# Fitting a minibinder to a peptidase C39-like domain

A surface that mixes exposed hydrophobic side chains, basic residues and an open strand edge poses several chemical problems at once. A binder must cover the nonpolar groups, accommodate the charges and replace the hydrogen bonds that the backbone would otherwise make with water. The target here, a peptidase C39-like domain-containing protein from Eubacteriales, presented such a surface.

Target sequence: MSYGFIKKIDKLDKEVMLGIDPASLSITEDFDKTGLNNHCAFTTATNIMKMMGFSEVTFDEIYRHIKSGPVLFMEPRLKKIIKNRKTSVKIKRKYFPKTIDMVKAIDEGHITAMLLIESVKSAHWVIVTGYAISMGEIYLKVFTNWYHEARYYKMNEGSKAVMSLEFFI

Starting minibinder sequence: NNDDDDKAIEAALEILEERTYIFLAHYLAYLATGTALSRALFEEKASILKSAISLYKEAVGDDDPVEFNFT

All structures and outcomes were computed, so each change in binding is a prediction rather than a measurement.

The 71-residue binder laid its first helix across target Leu72, Phe73, Tyr95, Phe96 and Val162, while a short strand near its C terminus paired with target Arg93 and Tyr95. Below, residues numbered up to 71 are the binder's, and higher numbers are the target's. Each trial was compared with the parent, the best design up to that point.

## Trial 1: L24F

L24F gave a far better predicted binder and became the parent. In the first helix, Leu24 had touched target Leu72 and Val162. Phe24 kept Val162 and exchanged Leu72 for Tyr95 and Leu115, suggesting that the larger ring filled this hydrophobic patch more completely.

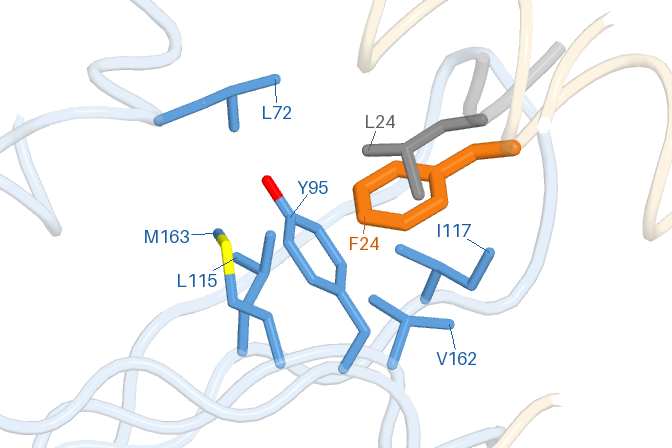
L24F is shown with the old side chain in gray, the new one in orange, and target residues including Tyr95, Leu115 and Val162 in blue. These views use one predicted model apiece and draw its polar contacts as dashes; the text follows the consensus of the predictions, so the two can differ.

## Trial 2: L28I and E67R

Together, L28I and E67R were strongly disfavored by the calculation. Helix residue 28 kept target Ile117 but traded Ser119 and Val120 for Lys160. In the strand, Glu67 had formed salt bridges with target Lys92 and Lys94 and backbone hydrogen bonds with Arg93 and Tyr95. Arg67 lost these, and the binder shifted. Charge repulsion was a plausible cause, though neither mutation was tested alone.

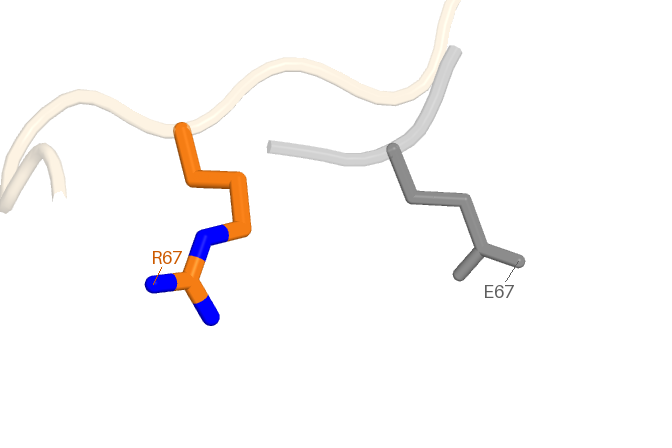
E67R is shown with the old binder superimposed on the new pose.

## Trial 3: D64G

D64G was predicted to be very harmful. Loop residue Asp64 had paired with target Lys79, rested against Lys90 and Ile91, and hydrogen-bonded to the Ile91 backbone. Glycine made no lasting contact, probably removing an anchor just before the strand.

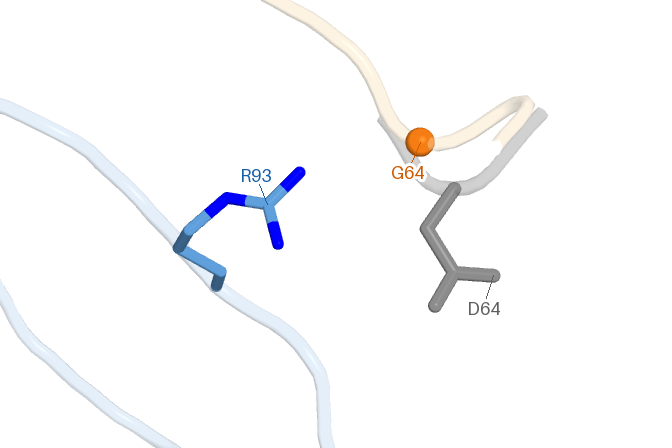
D64G appears near target Arg93, with the old binder overlaid on the new pose.

## Trial 4: L16F and L31E

The variant carrying L16F and L31E was inferior by the score. Both helix positions kept their target partners, Phe73 and Lys160 respectively, and Glu31 added a salt bridge to that lysine. Elsewhere, binder Glu17 lost its hydrogen bond to the Phe73 backbone, which may have contributed.

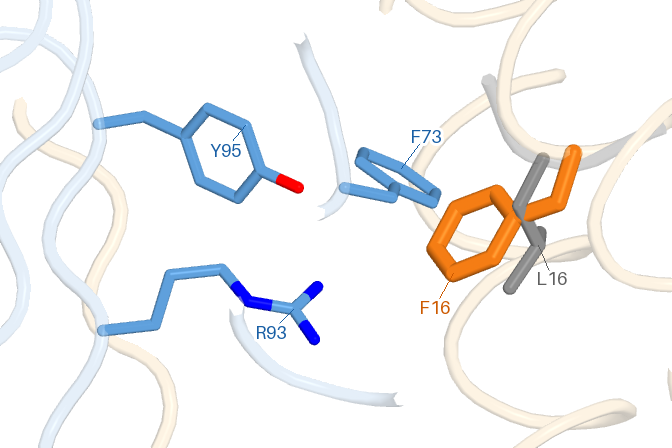
L16F is shown with target Phe73, Arg93 and Tyr95.

## Trial 5: E17V and F68L

Combining E17V with F68L was expected to hurt greatly. From the helix, Glu17 had hydrogen-bonded to the backbone of target Leu72 and Phe73 and formed a salt bridge with Arg77. Valine retained only nonpolar contacts. Since strand residue 68 still touched target Tyr95, the missing carboxylate seemed the likelier cause, although the pair left this unproven.

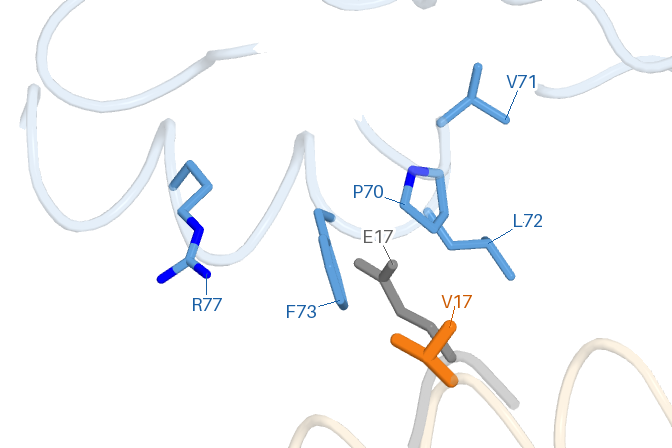
E17V is shown beside target Leu72, Phe73 and Arg77.

## Trial 6: F24W and E67S

F24W with E67S produced a much poorer predicted binder. Trp24 gained target Leu72 and Ile117 but lost Leu115. Ser67 gave up both lysine salt bridges, keeping only a backbone hydrogen bond to Tyr95, and the binder moved. The bulky indole, weakened strand pairing or both could have been responsible.

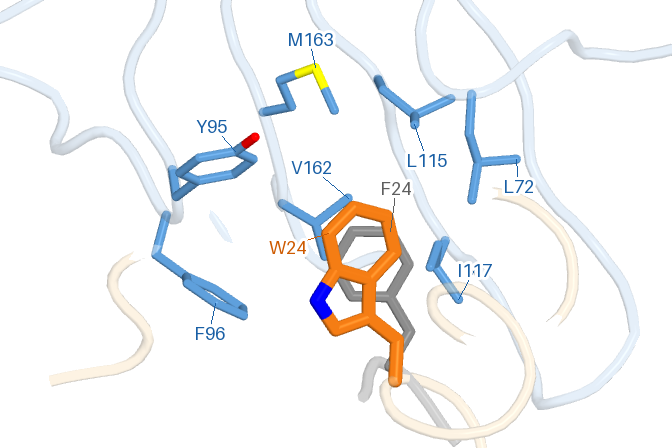
F24W appears among target residues including Tyr95, Leu115, Ile117 and Val162.

## Trial 7: E17M

E17M was disfavored by the calculation. Methionine still lay against target Leu72 and Phe73, but lacked the hydrogen bonds to their backbone and the salt bridge to Arg77. This single mutation suggested that nonpolar contact could not replace the carboxylate's interactions.

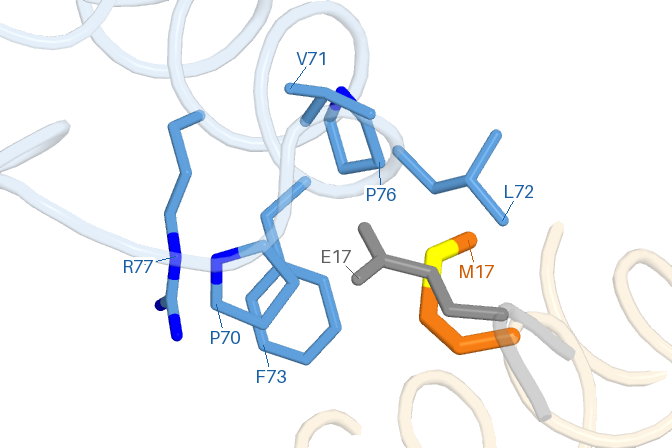
E17M is shown with target Leu72, Phe73, Pro76 and Arg77.

## Trial 8: F23L and T71V

F23L and T71V together were far superior by the score, and both were carried forward. Helix residue Leu23 touched target Phe96, as phenylalanine had. Terminal Val71 grazed target Lys98, where threonine had had no stable partner, and binder Phe24 gained Ile117. These modest changes did not readily explain so large an effect or show which mutation mattered.

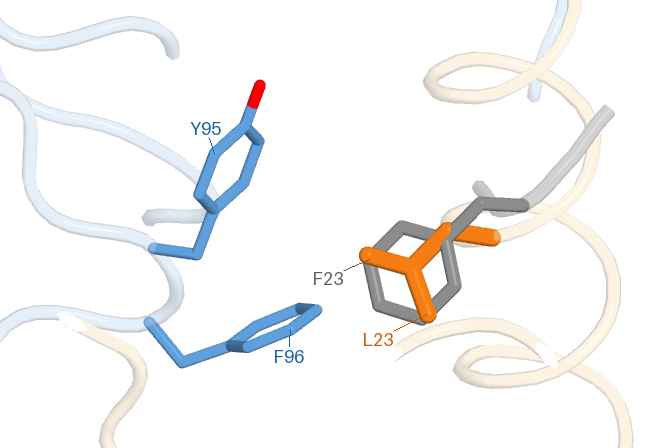
F23L is shown beside target Tyr95 and Phe96.

## Trial 9: Y21M and F70E

The pair Y21M and F70E was predicted to be helpful and joined the parent. On the helix, Met21 kept tyrosine's contact with target Leu72 and also reached Val120. In the tail, Phe70 had lacked a steady partner, whereas Glu70 made a backbone hydrogen bond with target Lys98. A flexible nonpolar chain and an acidic tail may each have suited their surroundings, but their effects were not separated.

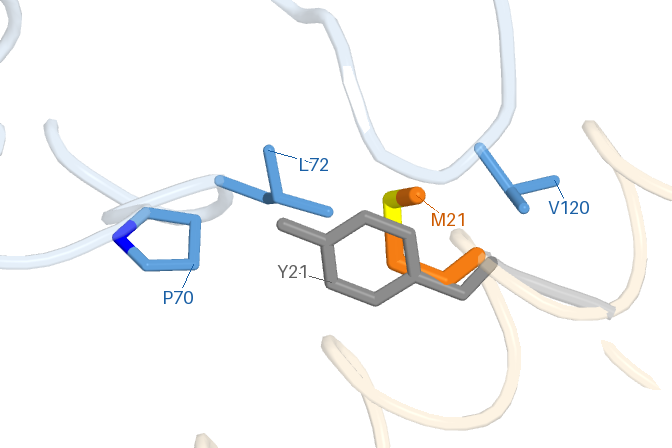
Y21M appears with target Leu72 and Val120.

## Trial 10: L13E and V66L

L13E with V66L gave a poorer predicted binder. Helix residue Leu13 had covered target Phe73, Pro76 and Arg77. Glu13 kept Pro76 and paired with Lys80, but binder Asp6, Glu10 and Glu17 lost their salt bridges. Strand residue 66 retained target Arg93 and Tyr95. The added charge may have disrupted an existing network, though V66L could also have contributed.

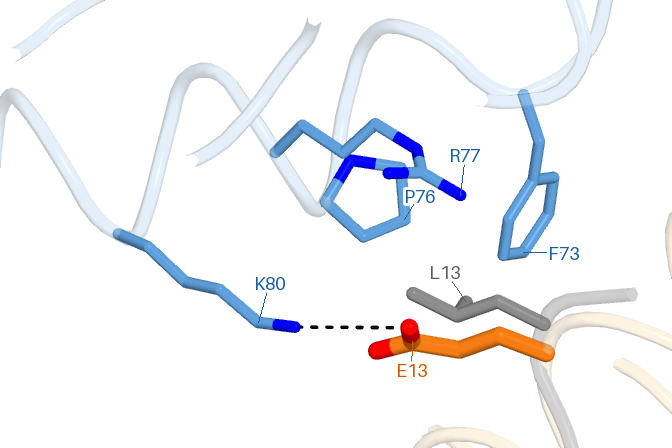
L13E is shown with target Phe73, Pro76, Arg77 and Lys80.

## Trial 11: L23A

L23A was expected to hurt. In the parent, Leu23 rested against target Tyr95 and Phe96, while alanine held neither contact. A methyl group was apparently too short to reach these rings.

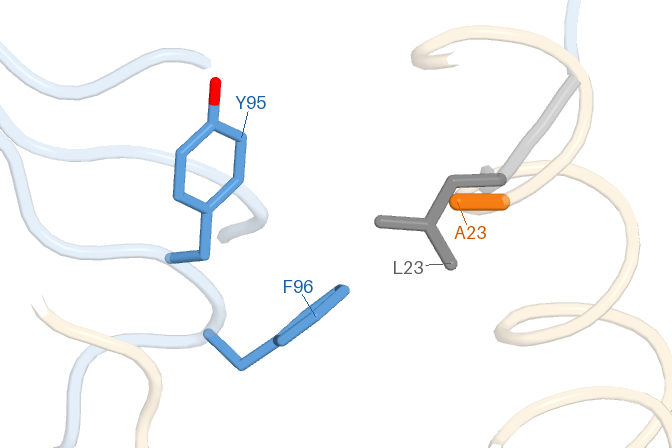
L23A appears beside target Tyr95 and Phe96.

## Trial 12: Y27R and F68M

The calculation disfavored Y27R combined with F68M. Helix residue Tyr27 had touched target Phe96, Lys160 and Val162, but arginine kept only Phe96. Met68 retained Tyr95 and added Phe96. Replacing a ring with a positive charge near Lys160 offered a possible explanation, untested on its own.

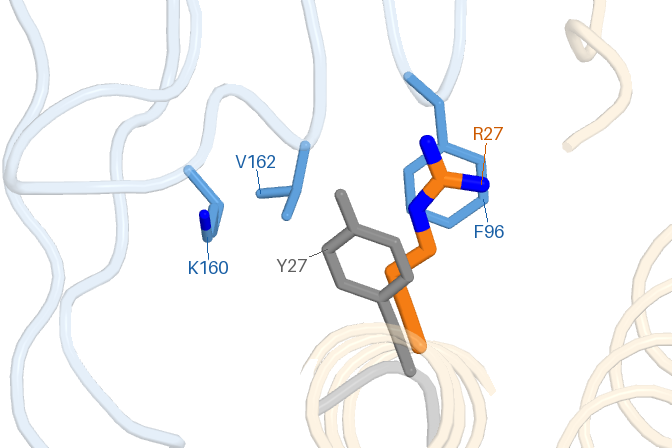
Y27R is shown with target Phe96, Lys160 and Val162.

## Trial 13: E17D and E67V

E17D with E67V was predicted to be harmless, leaving the parent in place. Asp17 preserved glutamate's hydrogen bonds and its salt bridge to target Arg77. Val67 lost the salt bridges to target Lys92 and Lys94 but kept the backbone pairing, which suggested that pairing mattered more here than a negative charge.

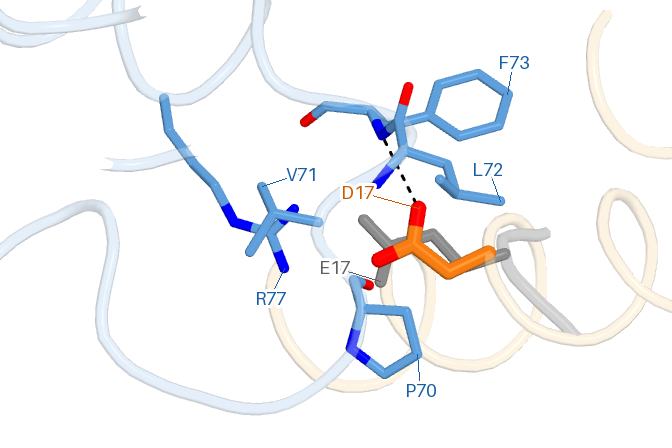
E17D appears with target Leu72, Phe73 and Arg77.

## Trial 14: L16H and D64W

L16H and D64W together were inferior by the score. His16 still touched target Phe73. Trp64 found Phe73 and hydrogen-bonded to Glu75, but gave up aspartate's contacts with Lys79, Lys90 and Ile91. As with glycine, the lost anchor was a likely cost, though histidine's share remained unknown.

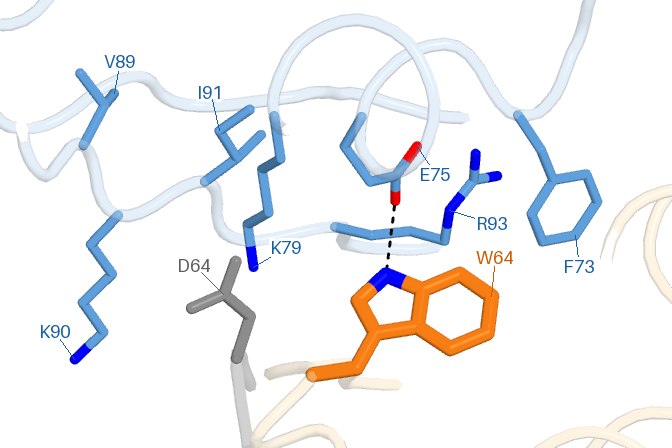
D64W is shown among target residues including Phe73, Glu75, Lys79 and Ile91.

## Trial 15: E17D

E17D alone was about level by the score and was not retained. The shorter carboxylate still reached target Arg77 and the backbone of Leu72 and Phe73. Either acid apparently served, implying that E67V had also had little effect in trial 13.

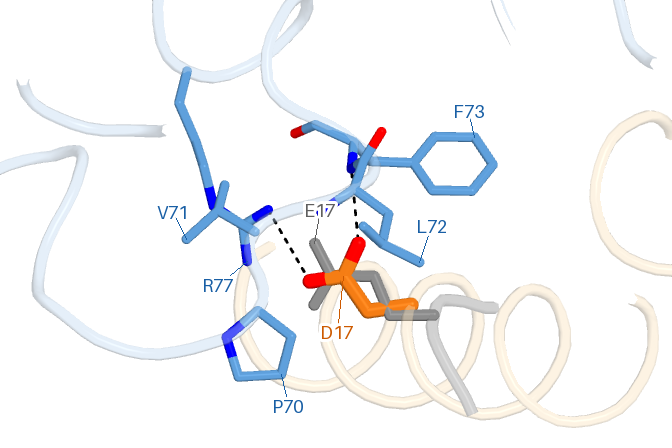
E17D is shown next to target Leu72, Phe73 and Arg77.

## Trial 16: P65Q

P65Q was expected neither to help nor to hurt, and the parent stood. Glutamine lost the loop proline's contacts with target Lys90 and Lys92 but kept the backbone hydrogen bond to Arg93. The main chain seemed to do the important work.

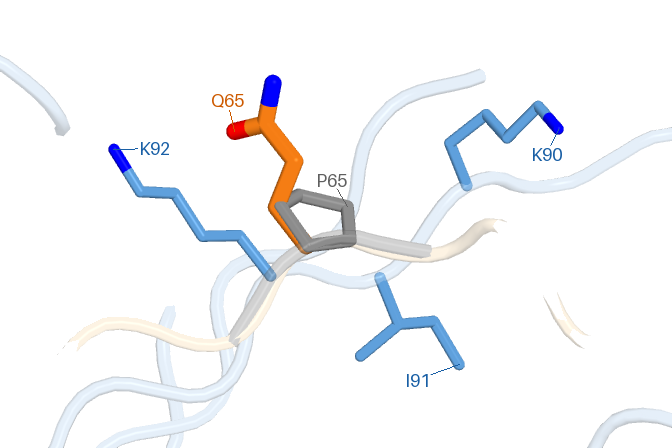
P65Q appears with target Lys90, Ile91 and Lys92.

## Trial 17: E67F and F68V

E67F with F68V was predicted to be harmful. Phe67 kept the strand pairing and touched target Lys92 and Lys94 without salt bridges, while Val68 kept Tyr95 and added Phe96. Because Val67 had shed the same bridges harmlessly, the contacts left this outcome unexplained.

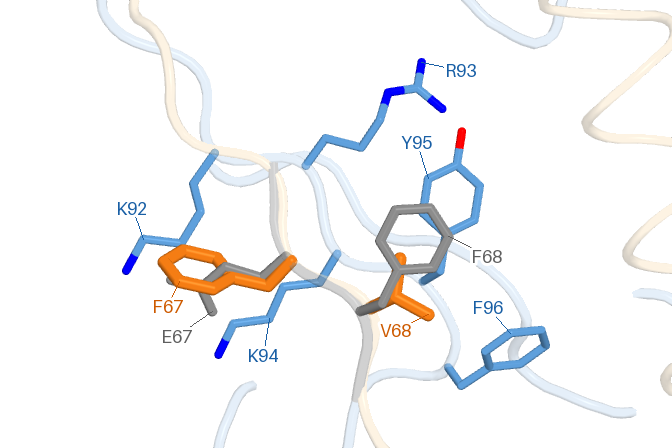
E67F and F68V are shown along target Lys92, Arg93, Lys94, Tyr95 and Phe96.

## The final design and what the predictions favor

The best design came from trial 9 and carried Y21M, F23L, L24F, F70E and T71V. It was a far better predicted binder than the start, with a confidently modelled interface.

Final sequence: NNDDDDKAIEAALEILEERTMILFAHYLAYLATGTALSRALFEEKASILKSAISLYKEAVGDDDPVEFNEV

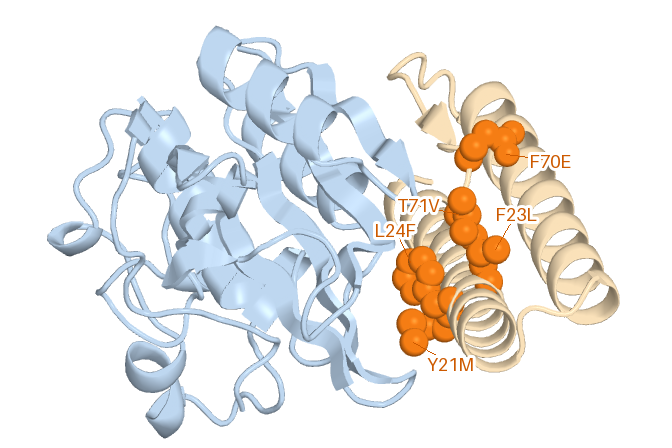
The final complex is shown with the target in pale blue, the binder in pale orange, and side chains that differ from the start as orange spheres.

Along the binder's first helix, the predictions favored nonpolar side chains of suitable size: phenylalanine at 24 against target Tyr95, Leu115 and Val162, and leucine over alanine at 23. Evidence for Leu13, Met21 and Tyr27, and for Glu70 and Val71 in the tail, came only from paired mutations.

They also favored two acidic anchors, each engaging both target backbone and a basic side chain: glutamate or aspartate at 17, and aspartate at 64. At 65 and 67, some substitutions were tolerated with backbone pairing intact, although pairing alone was no guarantee.

The changes to avoid, by these predictions, were removing either anchor, truncating residue 23 and introducing combinations that loosened the strand. Even on this basic surface, a new salt bridge did not ensure a better predicted binder.